# A nanobody against a tail completion protein

The target, a tail completion protein or possibly one domain of it: MSDPTPIYSIRTITEQSLLAWFTTNAEWLPGVAIHAGQTDETRTVPMIILHAESARAARDLGAKPLGNFELTVKIYIYSSADDSTLEEHRQRVEVVQAIMEDDAGVKAAWTEGELYSIWIESDDEGVADRRYGNVLSYTLVAVYPPA

The starting binder, a nanobody of 126 residues: QVQLQESGGGLVMTGGSLRLSCAVSGRTRSVYVVAWFRQAPGKEREFVSGMRLVVDTTYSADSVKDRFTISRDKTKNTVYLQMNSLKPEDTAVYYCAASTKLRTIKQMLETSGYYWGQGTQVTVSS

Here is the predicted structure of the unmutated complex.
């Protein structure tokens, strides 16, 4: 690594690329705070947290640039049960899925490296402490250029 | 799967009004955009007016924005186009279009990727 700038982790780059993509779609999520990475500072609901939970080198995939990394991305979506019905919260979750499912748009938001594929693994819903919450789990396959 | 059925077309005199209806059925919960397009003989299909349902924002082409109003009735899964002060140049087949993808205002104007109805004829005579 000869670049003197801080080396963003592959997970940080992924989170920032997704944050940029969600920001271009913010009109579909009025009043929703959107955060990159897990933090205690995310207390105001409704909110979305974009968290690249893990990254695994994909070199065993024939050593080709078929994506250097496989990432698990968790998208946390929280709403106050005081200010939202369950159906309103679920509409918000569906909008998040629609944002992620715009394959051409999400790929174009990658300014460092290249996103090759993205698919949903699960959608898990919970209710606690006067909040509705969903966790969407995605698998991303991406290549990042050498520094 | 999404199905669309237009109604309300017909013959009307210059200066008159019509209200077009677009009944949306099937997987209506997944519909994020409904738009009206029109196609005159020998011309390409052009955008008239559209609505982003989740956020209830509307957009209309400049040529009609002072005369046409798009609206919806959530209880009937129906979108309307109120057309006032009609002119002969408004004569066309009017199509309802629905998208299961999010669209920006600019993307709303693009014809690709929509589900389409059969169309309803509007004829404005002098």
């Amino acid at each position: 690594m000869s670049d003197p700038t801080p080396i963003y982790s592959i997970r940080t780059i992924t989170e920032q690329s997704l944050l940029a993509w969600f920001t271009t779609n913010a009109e579909w999520l009025p009043g929703v705070a959107i955060h990159a990475g897990q933090t205690d500072e995310t207390r105001t609901v409704p909110m979305i947290i974009l968290h690249a939970e893990s990254a695994r080198a994909a070199r065993d995939l024939g050593a080709k640039p078929l994506g250097n990394f496989e990432l698990t991305v968790k998208i946390y979506i929280y709403s106050s049960a005081d200010d939202s019905t369950l159906e309103e919260h679920r509409q918000r979750v569906e909008v998040v899925q629609a944002i992620m499912e715009d394959d051409a748009g999400v790929k174009a938001a990658w300014t460092e490296g290249e996103l090759y594929s993205i698919w949903i693994e699960s959608d898990d819903e919970g209710v606690a402490d006067r909040r509705y919450g969903n966790v969407l789990s995605y698998t991303l396959v991406a290549v990042y250029p050498p520094a | 799967q999404v199905q669309l059925q237009e109604s309300g077309g017909g013959l009307v005199m210059t200066g008159g009004s019509l209200r077009l209806s677009c009944a949306v059925s099937g997987r209506t919960r997944s519909v994020y955009v409904v738009a009206w397009f029109r196609q005159a003989p020998g011309k390409e299909r052009e955008f008239v007016s559209g609505m982003r349902l989740v956020v209830d924002t509307t957009y209309s082409a400049d040529s009609v924005k002072d005369r046409f109003t798009i609206s919806r009735d959530k209880t009937k899964n129906t979108v309307y186009l109120q057309m006032n002060s009609l002119k002969p140049e408004d004569t066309a087949v009017y199509y309802c279009a629905a998208s299961t993808k999010l669209r920006t205002i600019k993307q709303m104007l693009e014809t690709s990727g929509y589900y389409w109805g059969q169309g309803t004829q509007v004829t404005v005579s002098s």

The site draws on the target's helical residues T24, N25, E27, W28, Q91, E94, V95, A98, I99 and E101, and its loop residues P30 and D102. At the outset, binder residues Y32 and V33 (CDR1), R52, V54 and V55 (CDR2), and L102 (CDR3) all rest against target W28. Binder R29 forms salt bridges with target E87 and E94, and binder R52 forms one with target E27.

Every structure and outcome here is computed rather than measured, so even a believable effect on binding remains a prediction. Each step modifies the template, meaning the best binder so far, and is compared with it. Numbering runs sequentially along each chain and follows no antibody scheme.

## The loops around target W28

Q: What follows from changing R to S at position 52, V to G at 55, L to V at 102 and Q to L at 107?

A: The calculation strongly disfavors this step, and the starting design remains the template. Binder R52, V55 and L102 all touch target W28, and each is replaced by something smaller. The variant has no reliable predicted placement on the target. Lost packing is a plausible cause, but no one substitution can be blamed.

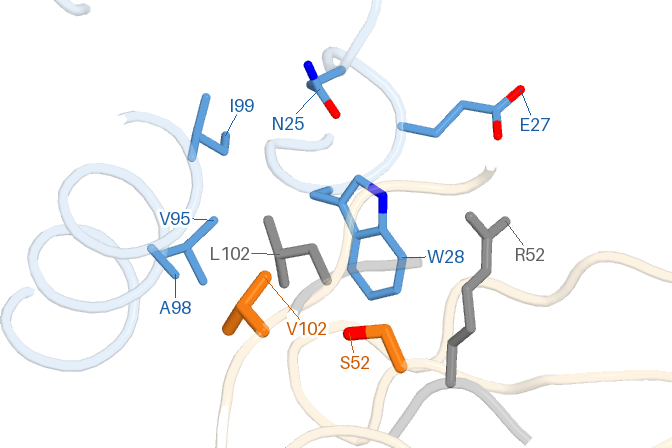
L to V at 102 and R to S at 52 near target E27, W28, A98 and I99, with old side chains gray, new ones orange and target residues blue. Throughout, dashed lines are the polar contacts of just the one model drawn; the text counts only contacts that most of the models share.

Q: How about R to K at position 29, Y to V at 32, V to Y at 54 and R to N at 103?

A: This set is heavily disfavored, and its binding geometry is uncertain. In the template, binder Y32 lies against target W28 and A98, while binder V54 meets target W28, Q91 and V95. Removing one ring and adding another may upset the fit, and lysine may not reproduce the salt bridges of binder R29.

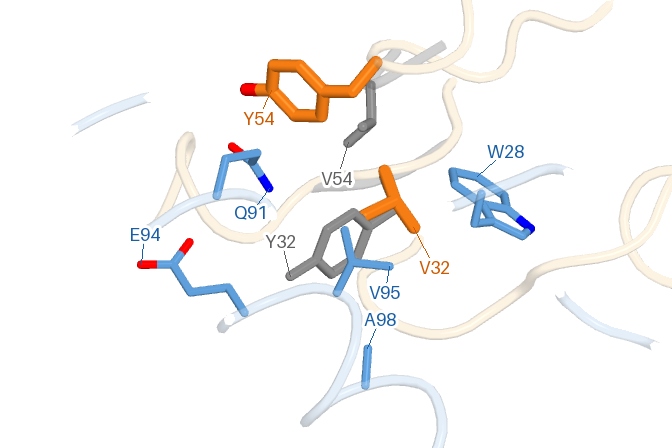
V to Y at 54 and Y to V at 32, overlaid on the template's pose near target W28, Q91, V95 and A98.

Q: Suppose we change V to P at position 33, V to A at 55, K to N at 101 and L to F at 102?

A: Again the calculation comes down firmly against the variant, and it finds no dependable pose. Three of these binder positions contact target W28, whereas binder K101 only grazes target E101. Proline restricts the backbone, alanine offers less surface and phenylalanine needs more room, so several explanations compete.

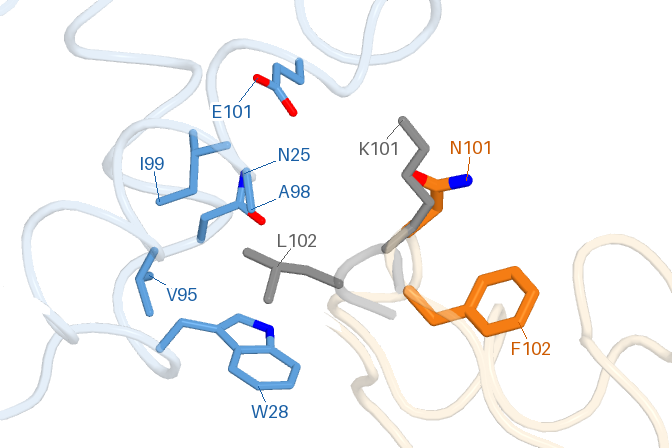
L to F at 102 and K to N at 101, overlaid on the template's pose near target W28, A98, I99 and E101.

Q: What does L to F at position 102 do by itself?

A: It is strongly disfavored. Binder L102 nestles among target W28, A98 and I99, and with phenylalanine the complex can no longer be modelled with confidence. Both side chains are hydrophobic, so the likely issue is shape: a broad, rigid ring may not fit where a branched leucine does.

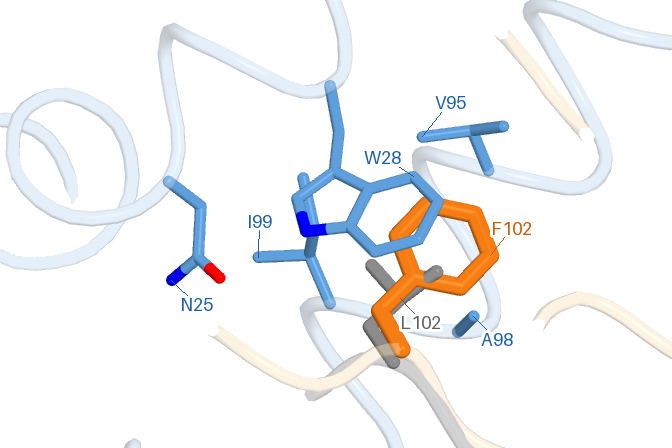
L to F at 102, overlaid on the template's pose among target W28, V95, A98 and I99.

Q: And if L to F at position 102 comes with Y to V at 32, R to T at 52 and V to L at 55?

A: The calculation disfavors the combination by a wide margin. All four original residues touch target W28, and no trustworthy arrangement replaces those contacts. Since F102 is damaging alone, we learn only that its companions do not rescue it.

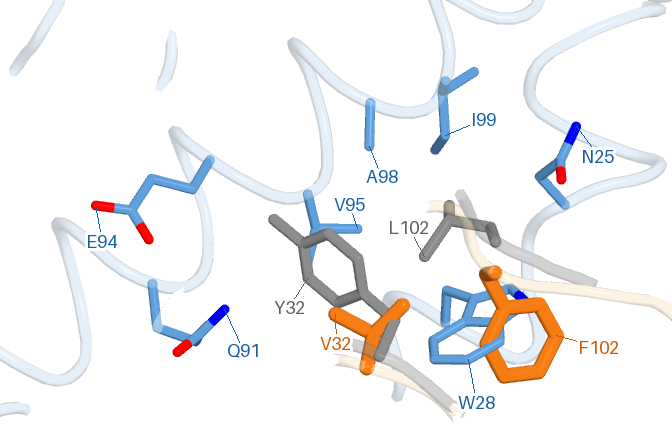
L to F at 102 and Y to V at 32, overlaid on the template's pose near target W28, E94, A98 and I99.

## The rim beside target E27 and W28

Q: Does it matter if we change R to L at position 103?

A: Yes, this substitution is plainly disfavored. Arginine and leucine both merely brush target W28, so the contacts do not explain the difference.

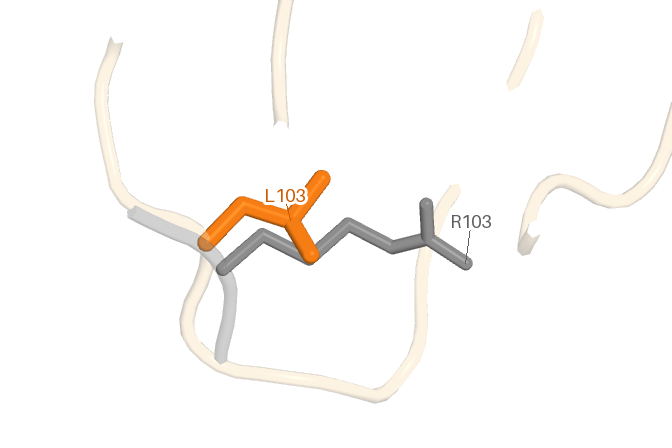
R to L at 103, with no target residue near enough to be drawn.

Q: Where do V to M at position 34, R to S at 52, V to A at 55 and K to R at 101 lead?

A: They give a sharply disfavored variant whose position on the target is unresolved. Binder V34 and K101 have little or no contact to lose. Shortening binder R52 and V55 may strip cover from target E27, W28 and P30, though this step cannot separate the effects.

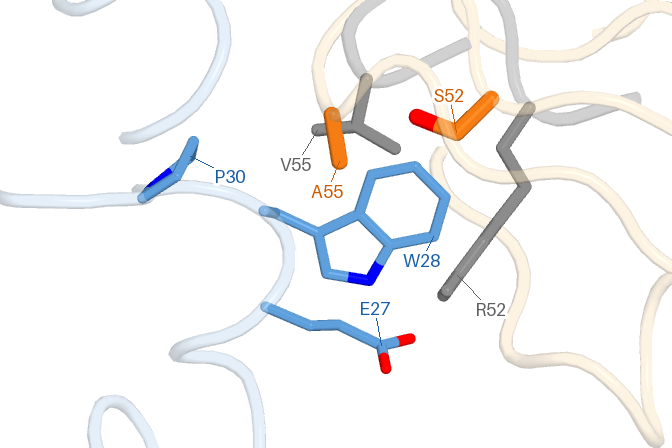
V to A at 55 and R to S at 52 beside target E27, W28 and P30.

Q: What happens with R to M at position 52 alone?

A: The calculation favors it, and M52 enters the template. The salt bridge to target E27 disappears, and methionine lies against both E27 and W28. CDR3 also gains contacts: the backbone of binder R103 hydrogen-bonds to target W28, while binder I105 touches target E27 and bonds to it through its own backbone.

A long, flexible, uncharged side chain may suit the tryptophan while leaving E27 available to CDR3. A salt bridge can evidently be worth trading away.

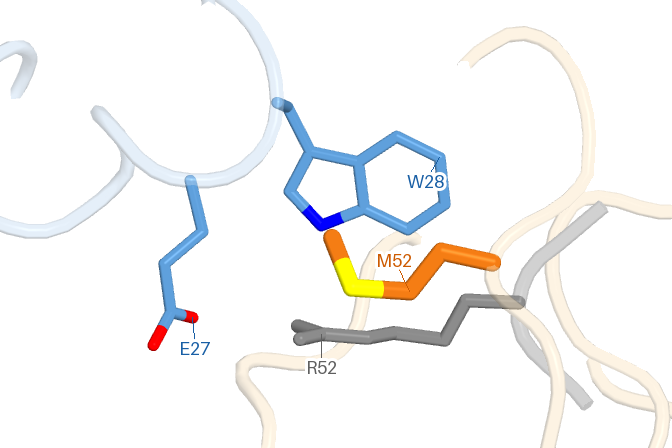
R to M at 52 beside target E27 and W28.

## CDR1 and CDR3 across the site

Q: From this template, what comes of R to G at position 29, M to L at 52, L to F at 102 and I to Y at 105?

A: The step is strongly disfavored, with no credible pose. Glycine cannot keep binder R29's salt bridge, now to target E94 only, and the substitutions at 52 and 105 alter both side chains lying on target E27. F102, already harmful in the starting design, may be enough to account for the result.

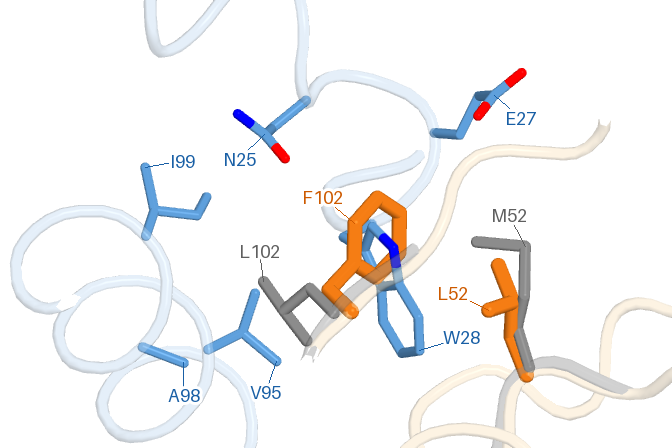
L to F at 102 and M to L at 52, overlaid on the template's pose near target E27, W28, A98 and I99.

Q: Consider Y to F at position 32, L to P at 102, I to L at 105 and T to E at 111. How do they fare?

A: The calculation weighs heavily against them. Binder F32 keeps tyrosine's contacts with target W28 and A98, and position 111 stays clear of the target. Binder P102 still touches target W28 and A98 but no longer reaches I99. Binder L105 keeps the backbone hydrogen bond to target E27 but loses the packing there. These two losses, perhaps with proline's constraint on the loop, are the likeliest causes.

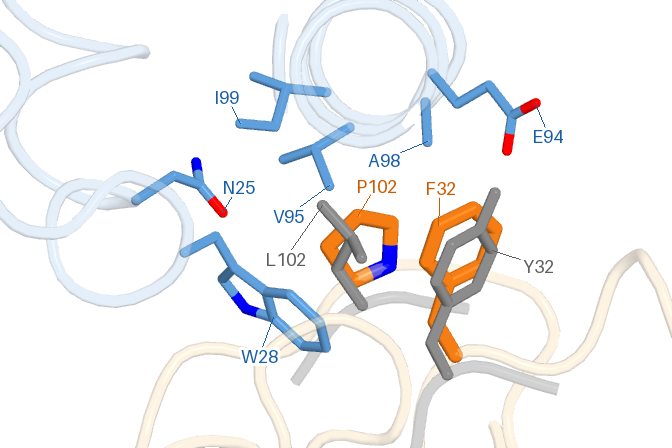
L to P at 102 and Y to F at 32 near target W28, E94, A98 and I99.

Q: What if Y to F at position 32 comes instead with K to D at 106, Q to T at 107 and L to G at 109?

A: This combination is favored, and all four substitutions are carried forward. Binder F32 meets target W28 and A98 as tyrosine does, so the hydroxyl seems dispensable. The three CDR3 positions make no lasting target contact before or after. Elsewhere, binder Y59 gains a hydrogen bond to target E27, and binder I105 stops packing against it.

The effect may be indirect, through loop shape or charge. F32 appears in both a losing and a winning set, and it cannot take the credit alone.

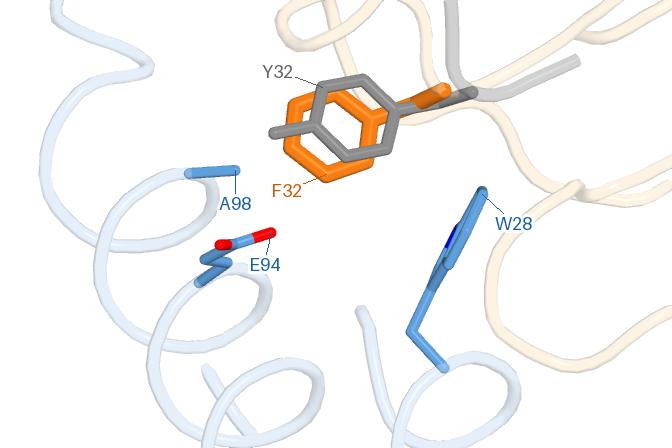
Y to F at 32 near target W28, E94 and A98.

Q: What is the effect of K to R at position 101?

A: The calculation is essentially indifferent, so the template keeps lysine. That lysine has no persistent target contact, and arginine only skims target D102. An opposite charge nearby does not guarantee a salt bridge.

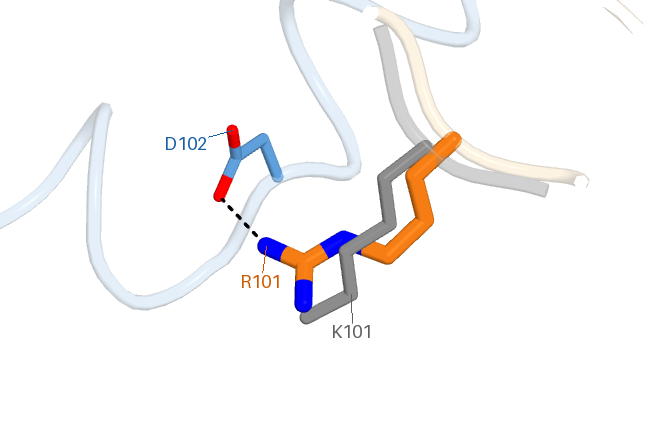
K to R at 101 near target D102.

Q: Now join K to R at position 101 with V to P at 31, T to N at 104 and I to T at 105. What results?

A: The calculation favors this step, and the template takes all four substitutions. Binder T104 makes only glancing contact with target T24 and E27, whereas N104 hydrogen-bonds to the T24 backbone and to W28, and rests against E27. Binder T105 keeps the backbone bond to target E27 and adds a second hydrogen bond and packing there. Binder R29 gains a salt bridge to target E101, and binder Y59 loses its bond to target E27.

Binder P31 stays off the target, and R101 makes little difference alone. The polar pair at 104 and 105 is thus the likeliest source of the gain, since an amide and a hydroxyl suit this polar edge, but neither is tested separately.

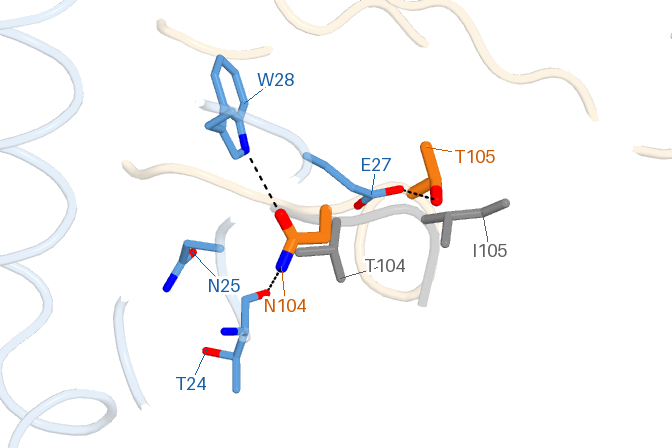
T to N at 104 and I to T at 105 beside target T24, N25, E27 and W28.

## The contacts at target P30, W28 and T24

Q: How does V to I at position 55 compare?

A: It is disfavored, and valine stays. Binder V55 touches target W28 and P30, but isoleucine retains only W28. Binder F32 also loses its contact with target V95, suggesting that one extra carbon shifts the fit across the site.

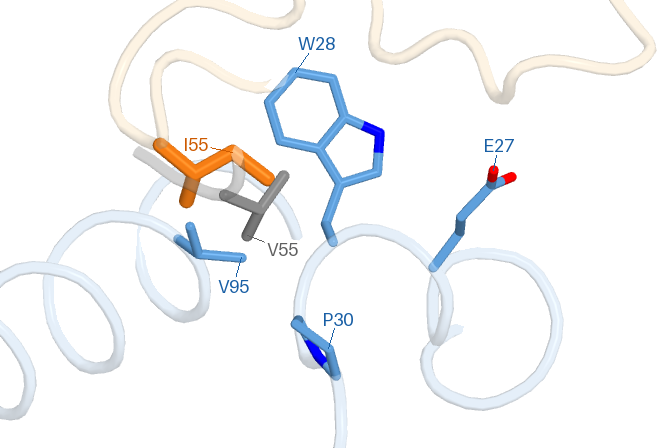
V to I at 55 with target E27, W28, P30 and V95.

Q: What about F to Y at position 32, M to H at 52, N to T at 104 and T to L at 105?

A: These are strongly disfavored, and the docking becomes uncertain. Binder F32 by now contacts target W28, E94, V95 and A98, although earlier templates tolerate tyrosine. More suspect are the polar ring replacing binder M52 and the removal of the side chains at 104 and 105 that hydrogen-bond around target T24, E27 and W28.

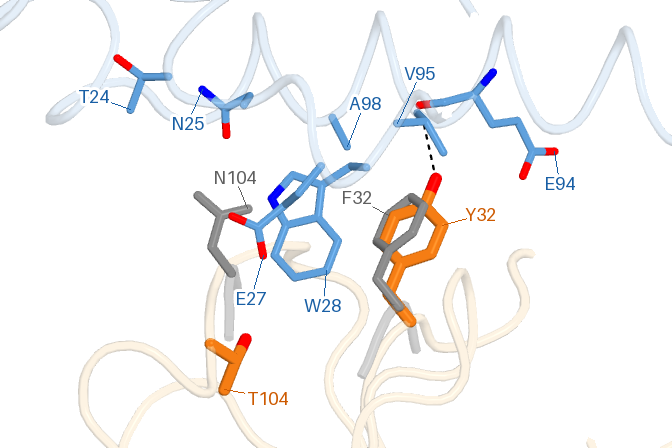
F to Y at 32 and N to T at 104 near target T24, E27, W28, V95 and A98.

Q: How does the template take R to T at position 29, L to I at 53, L to M at 102 and N to D at 104?

A: The calculation strongly disfavors the variant and cannot place it securely, so the template stands. Threonine cannot keep binder R29's salt bridge to target E101, and methionine reshapes the contact with target W28, A98 and I99. Aspartate lacks asparagine's donor group and brings negative charge beside target E27. Binder L53 has only marginal contact with target W28. The individual costs are unknown.

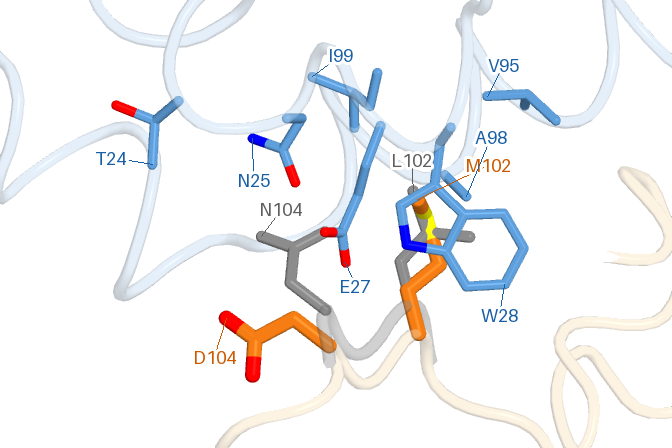
L to M at 102 and N to D at 104 near target T24, E27, W28, A98 and I99.

## The whole interface

The best design overall carries P31, F32, M52, R101, N104, T105, D106, T107 and G109. The calculation favors it greatly over the start, with moderate confidence in the predicted interface.

Its sequence: QVQLQESGGGLVMTGGSLRLSCAVSGRTRSPFVVAWFRQAPGKEREFVSGMMLVVDTTYSADSVKDRFTISRDKTKNTVYLQMNSLKPEDTAVYYCAASTRLRNTDTMGETSGYYWGQGTQVTVSS

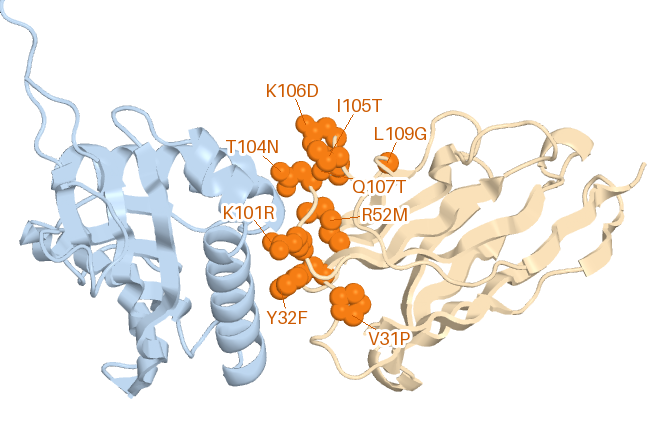
The whole final complex, with the target pale blue, the binder pale orange and side chains that differ from the start shown as orange spheres.

The predictions favor a binder that surrounds target W28 with closely fitted nonpolar side chains: an aromatic ring at 32, valines at 33 and 55, methionine at 52 and leucine at 102. Binder L102 also reaches target A98 and I99, V55 covers target P30, and V54 rests on target Q91.

Along target T24, E27 and W28, they favor a design with small, neutral hydrogen-bonding side chains at binder positions 104 and 105, supported by backbone bonds from 103 and 105. Arginine is preferred to leucine at 103, and binder R29 keeps an acidic partner on the target.

The clearest things to avoid are phenylalanine at 102 and isoleucine at 55, each disfavored alone. Other replacements for binder L102, shorter side chains at 52 and 55, and the loss of R29 occur only in disfavored combinations, so the predictions argue against them with less certainty.